# Substitutions in a minibinder against a Bacillaceae transcriptional regulator

The target was a transcriptional regulator from Bacillaceae.

Target sequence: MKLGERLKAFRKSADLTLAQLKDLTGLSVSYLSDLERGRTNPSINTLNKLAGIYKISVSALTEGIEGYGDESEETFIPPALKALKEDPDIGHSVTDNDLLSLSRISLRGKQPQTALEWKEIYLYLNRLLPSEDE

Starting binder sequence: SFPLDDDFRFILELARPVVPEVQDAKDDEEIIDIVVEVVPEVLKELGVVIDDDDLEDIIESLLDIIEFLRRRRRRRRRR

Modelled complex:
Amino acid sequence: MKLGERLKAFRKSADLTLAQLKDLTGLSVSYLSDLERGRTNPSINTLNKLAGIYKISVSALTEGIEGYGDESEETFIPPALKALKEDPDIGHSVTDNDLLSLSRISLRGKQPQTALEWKEIYLYLNRLLPSEDE
Amino acid sequence: SFPLDDDFRFILELARPVVPEVQDAKDDEEIIDIVVEVVPEVLKELGVVIDDDDLEDIIESLLDIIEFLRRRRRRRRRR
Repeated sequence: MKLGERLKAFRKSADLTLAQLKDLTGLSVSYLSDLERGRTNPSINTLNKLAGIYKISVSALTEGIEGYGDESEETFIPPALKALKEDPDIGHSVTDNDLLSLSRISLRGKQPQTALEWKEIYLYLNRLLPSEDE
Repeated sequence: SFPLDDDFRFILELARPVVPEVQDAKDDEEIIDIVVEVVPEVLKELGVVIDDDDLEDIIESLLDIIEFLRRRRRRRRRR
């Protein structure tokens, strides 16, 4: 289990929303969200605050957690998503940063399984951007 | 219809009204505050009833989408 997933589980067990946790910790909702999504690792000060709220030790909070930034979670790019760089229509405009950002998109623990699905997502999202720099 | 799971099609349709609400936000804290406020309202307008766990999953997915859009927007505007 990853630390962020464990932090989210403790928050849900305490019946707290992220907004309520912000009120208790003084930490921003964006920072708390990033911790739970595994986008950043908490400082020891932050771990102490969360452990106090969840009424456990920092040792219990981090017990059995290995590989902060595990390659399978932080740097893993699904092969279907990687294929976007080889796509004849859009591949030239897709960067490694695009792949990293897209790789975090999931719902209910699932991600798109095909290159066509990722391409549809990519094209849809690009239409949401303002067309200022064409 | 066939290439994209209904869940992902749903989240993209939510992104469409939400993205304009956060486009002028100055930092991540403001973005999240807006999303947390706006998403339940959009779901009510669509007649979608979800529990708190599903709402949090939807918000997290939207925040990842918004981060992608902000990174691409910064790359287009950096000069």

All structures and binding effects were predicted by computation, and none was measured experimentally.

## 1. R16→V, L63→R, R72→T

Predicted affinity fell relative to the starting design, which remained the incumbent. Binder R72 had formed a salt bridge with target D98 and hydrogen bonds to Y122 and N126; the shorter threonine reached only L129. Binder R63 bonded to target S33 and D34 but sat near R37 and R39, a possible source of repulsion. Position 16 switched from target L128 to Y124.

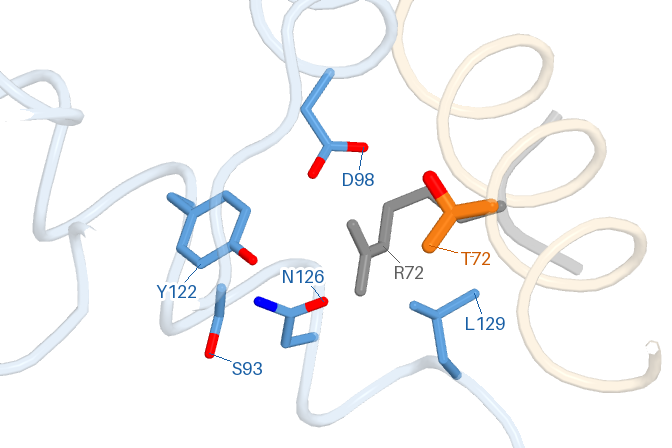
R72→T with target D98, Y122, N126 and L129; the old side chain is gray, the new one orange and target residues blue. Only one of the repeated predictions is pictured each time, with dashes for its possible hydrogen bonds; the discussion ignores those that don't recur across predictions.

## 2. D7→I, E56→W, L63→H, R76→Y

Predicted binding was much weaker, and the variant was dropped. The substitutions removed the carboxylates that had paired binder D7 with target R108 and binder E56 with target R11. Those losses may have mattered, but the variant could not be placed reliably, leaving its contacts unknown.

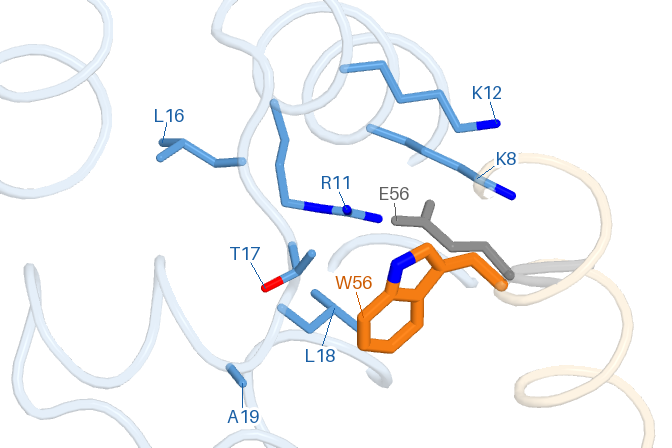
E56→W, overlaid on the earlier pose, near target K8, R11 and K12.

## 3. D5→E, E67→Y, L69→R

Predicted affinity fell sharply, so the incumbent stayed. Binder L69, in helix 3, had rested against target L125, L128 and L129. A charged arginine would plausibly suit this leucine patch poorly, although three simultaneous changes and an uncertain pose left the cause open.

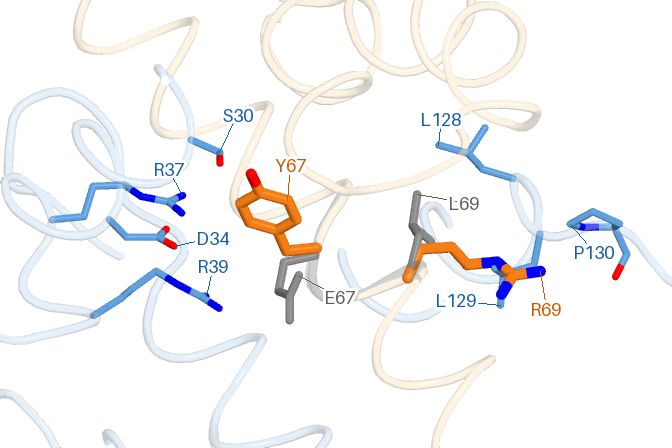
L69→R and E67→Y, overlaid on the earlier pose, with target D34, R37, L128 and L129.

## 4. R16→A

Predicted binding was essentially unchanged, and the substitution was not kept. Binder R16, in helix 1, had leaned on target L128, whereas alanine only grazed Y124 and L128. The long side chain apparently contributed little.

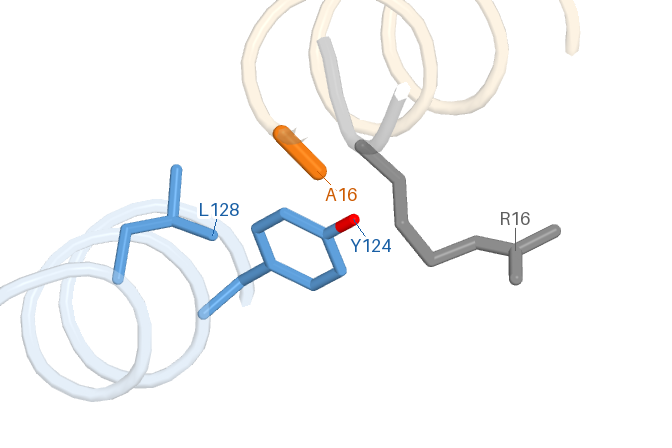
R16→A beside target Y124 and L128.

## 5. D64→A

Predicted affinity rose, and this variant became the incumbent. Binder D64, in helix 3, had formed a salt bridge with target R37 and touched R104 and I105; alanine kept only R104. The pose shifted, bringing binder I11 and D54 against target L107, and D54 against R108 too. A small, neutral side chain may have let the binder settle more favorably along that target loop.

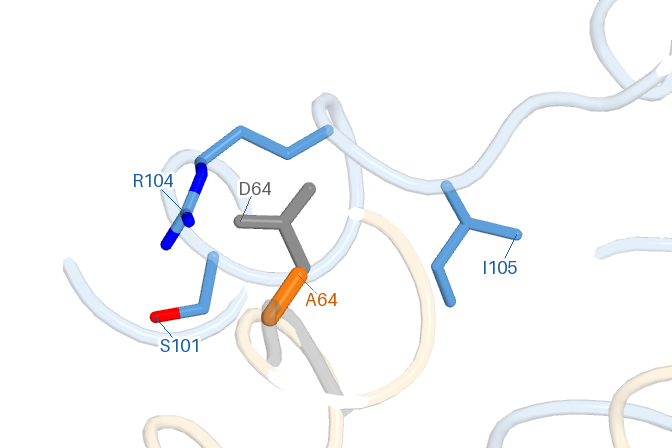
D64→A with target S101, R104 and I105, the old binder overlaid on the new pose.

## 6. D28→E, D57→E, R72→I

Predicted binding was stronger, and all three substitutions were carried forward. Binder D57 had touched target L107 and hydrogen-bonded to the R108 backbone. Glutamate, one carbon longer, bonded to target S106 and the backbone of L107, R108 and G109. Binder I72 traded arginine's polar network for contact with target L129, while E28 made no lasting contact. Glutamate's reach was a plausible explanation, though it was not tested alone.

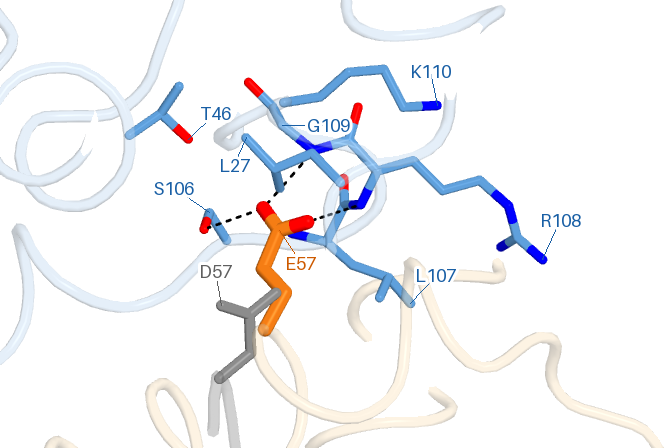
D57→E with target S106, L107, R108 and G109.

## 7. I58→L, F68→M, L69→M

This combination lowered predicted affinity and was set aside. Binder L58 met target L107 more lightly than isoleucine had, and binder D54 lost its contact there. Position 68 exchanged target Y122 for S101, while position 69 added L128 to its neighbors L125 and L129. Looser packing or the flexibility of two methionines might have contributed, but the contacts singled out no cause.

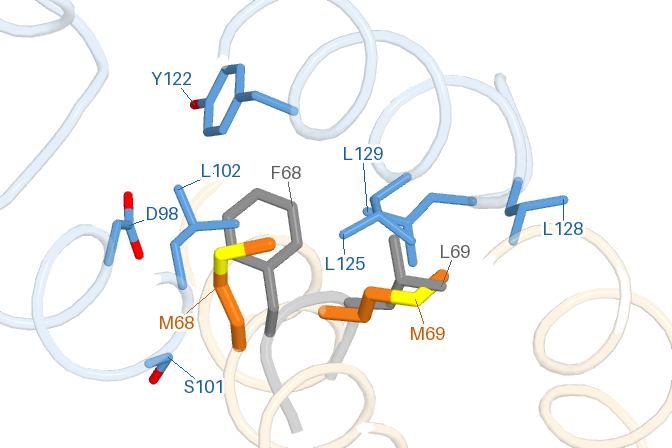
F68→M and L69→M with target S101, L102, Y122, L125, L128 and L129.

## 8. I65→V, E67→I, R75→E

Predicted binding was far weaker, leaving the incumbent in place. No dependable pose emerged, so only the old contacts offered clues. Valine shortened a side chain that had lain against target I105 and L125. Binder position 67 lost the charge that had paired with target R104, and position 75 turned acidic where it had bridged to target D98, possibly replacing attraction with repulsion.

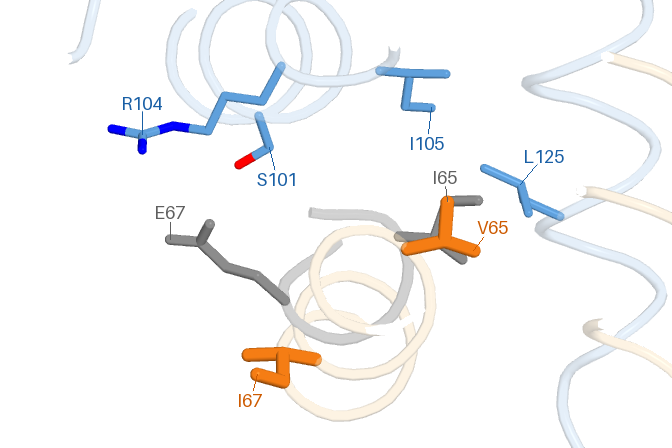
I65→V and E67→I with target S101, R104, I105 and L125.

## 9. P17→R, I58→L, F68→M

Predicted affinity rose, making this the new incumbent. Binder M68 kept phenylalanine's contacts with target D98, L102, Y122 and L125 and added S101. Binder L58 again only brushed target L107, and R17 had no stable partner. Elsewhere, binder I11, L69 and I72 gained target I105, L128 and Y122, respectively. Variant 7 shared two of these substitutions, so the difference lay in retaining L69, adding R17, or both.

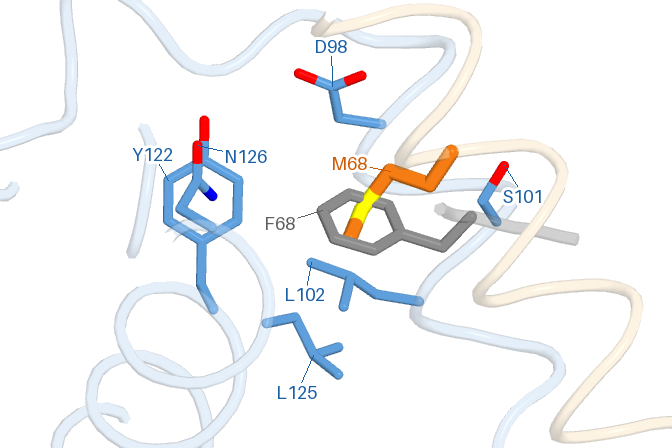
F68→M among target D98, S101, L102, Y122 and L125.

## 10. E67→M, L69→V, R76→E

A large fall in predicted affinity ruled this variant out. Binder position 67 lost its salt bridge to target R104, position 76 lost its hydrogen bond to target N126, and the pose moved. Binder V69 still touched target L125, L128 and L129, though its shorter side chain may have fitted them less well. The lost polar contacts were an equally plausible cause.

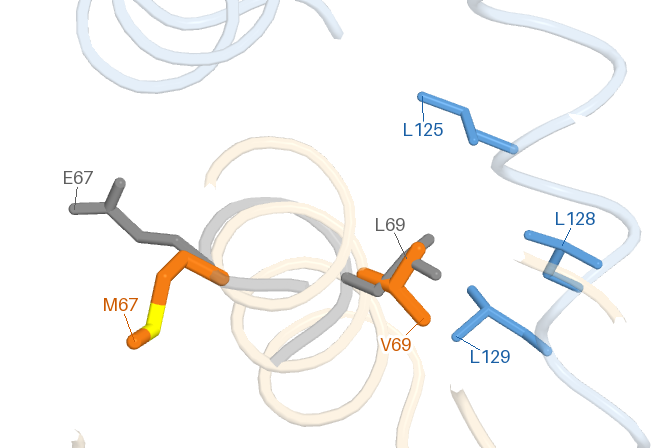
L69→V and E67→M with target L125, L128 and L129, the old binder overlaid on the new pose.

## 11. D7→Y, A15→V, M68→L

Predicted binding was weaker, and the incumbent was retained. Binder D7 had formed salt bridges with target R108 and K110. Tyrosine still touched both and hydrogen-bonded to R108, but offered no opposing charge; binder D5 also lost its bridge to K110. Binder V15 sat more firmly on target L128, while L68 gave up target Y122 and L125. Reduced charge pairing may have outweighed the added packing.

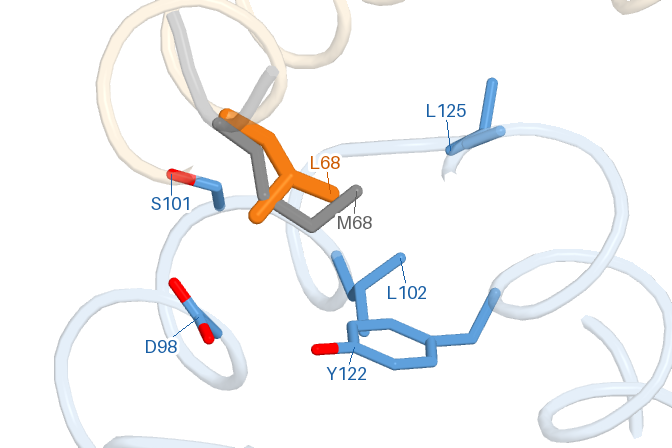
M68→L with target D98, S101, L102, Y122 and L125.

## 12. P3→N, I50→L, M68→L, R79→Q

Predicted affinity rose, and all four substitutions entered the incumbent. Binder L68 again kept target D98, S101 and L102 while losing Y122 and L125. The other substitutions lay in binder loops with little or no target contact before or after, so the contacts did not explain the gain. The result did suggest that leucine at 68 was not by itself the problem in variant 11.

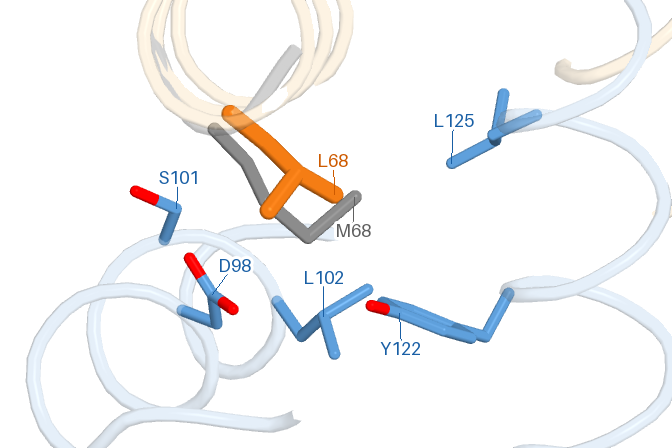
M68→L shown beside target D98, S101, L102, Y122 and L125.

## 13. L12→I, S61→V, R71→Q

The variant had weaker predicted binding and was discarded. Binder R71 had bridged to target D98 and hydrogen-bonded to S101 and the N97 backbone; glutamine merely skimmed N97 and D98. Binder V61 lacked the hydroxyl with which serine could bond to the target S106 backbone, and I12 no longer reached target L125. Any of these losses could have contributed.

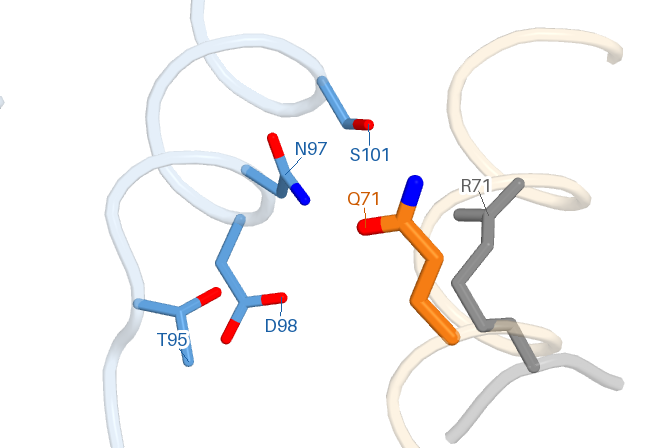
R71→Q with target T95, N97, D98 and S101.

## 14. V19→I, E60→R, L69→Q

Predicted affinity fell steeply, and nothing was carried forward. Binder Q69 kept target L129 but lost L125 and L128, consistent with a polar amide suiting that patch poorly. Reversing the charge at binder position 60 replaced a salt bridge to target R104 with hydrogen bonds to its backbone and to S106. Binder I19 also made less contact with target L128 than valine had.

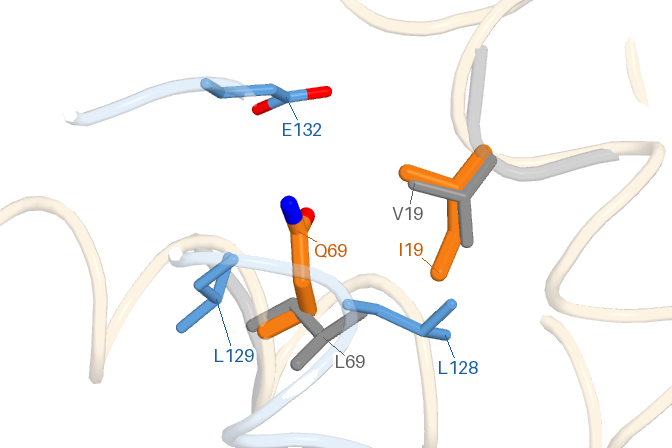
L69→Q and V19→I with target L128, L129 and E132, the old binder overlaid on the new pose.

## 15. L4→R

This substitution weakened predicted binding, so leucine stayed. Binder L4, in the N-terminal loop, had nestled against target E117, E120 and I121. Arginine paired with neither glutamate and only grazed target K110, whose salt bridges to binder D5 and D7 disappeared. Despite the nearby acids, the site seemed to prefer nonpolar packing.

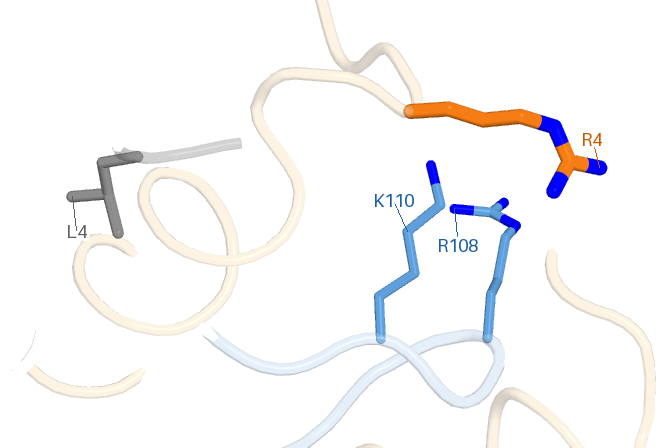
L4→R with target R108 and K110, the old binder overlaid on the new pose.

## 16. F8→Y

Predicted affinity fell, and the incumbent stood. Binder F8, in helix 1, had lain against target K110, Q111 and P112. Tyrosine left K110, reached I121 and hydrogen-bonded to the I105 backbone. The pose shifted, separating binder L4, F10 and E60 from target E120, L107 and R104, respectively. Accommodating the hydroxyl apparently cost more than the new bond returned.

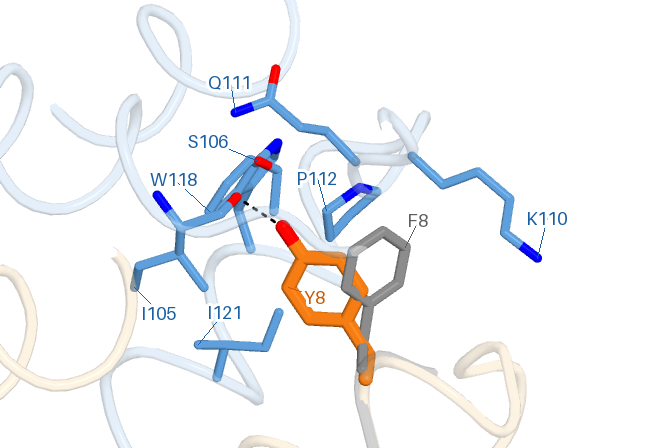
F8→Y with target I105, K110, Q111, P112 and I121, the old binder overlaid on the new pose.

## The resulting design and what the predictions favored

Variant 12 was the best overall, with much stronger predicted binding than the start and a confidently modelled interface. It carried P3→N, P17→R, D28→E, I50→L, D57→E, I58→L, D64→A, F68→L, R72→I and R79→Q.

Final binder sequence: SFNLDDDFRFILELARRVVPEVQDAKDEEEIIDIVVEVVPEVLKELGVVLDDDDLEELIESLLAIIELLRRIRRRRRRQ

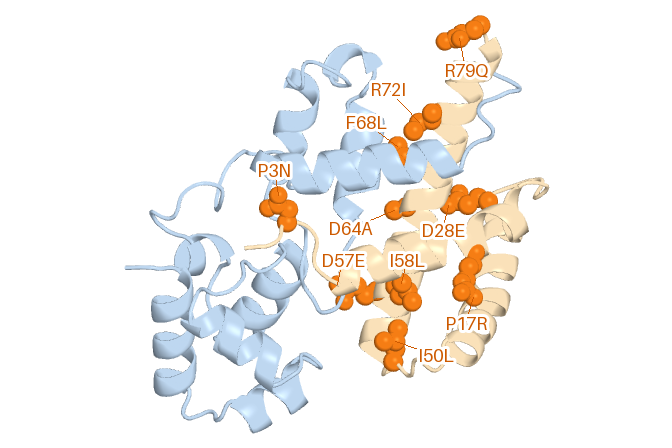
The whole final complex, with the target pale blue, the binder pale orange and side chains that differ from the start as orange spheres.

The predictions favored nonpolar side chains where the binder's N-terminal loop, helix 1 and helix 3 covered the target. Single substitutions supported leucine over arginine at binder position 4, phenylalanine over tyrosine at 8, and a small alanine over aspartate at 64. Binder L12, I65 and L69 surrounded target L125, and every variant that replaced L69 had weaker predicted binding, though always alongside other changes. Position 68 accepted methionine or leucine, depending on the accompanying substitutions.

Around this core, the predictions favored complementary polar groups, on evidence from combined changes: acids at binder 5 and 7 for the target loop bearing R108 and K110, glutamates at 60 and 67 for target R104, and arginines at 71 and 75 for target D98. Binder E57 and S61 supplied hydrogen bonds to the target's S106–G109 backbone. The predictions argued against neutralizing or reversing those charges, placing polar side chains on the leucine patch, and gaining a hydrogen bond at the expense of the surrounding fit.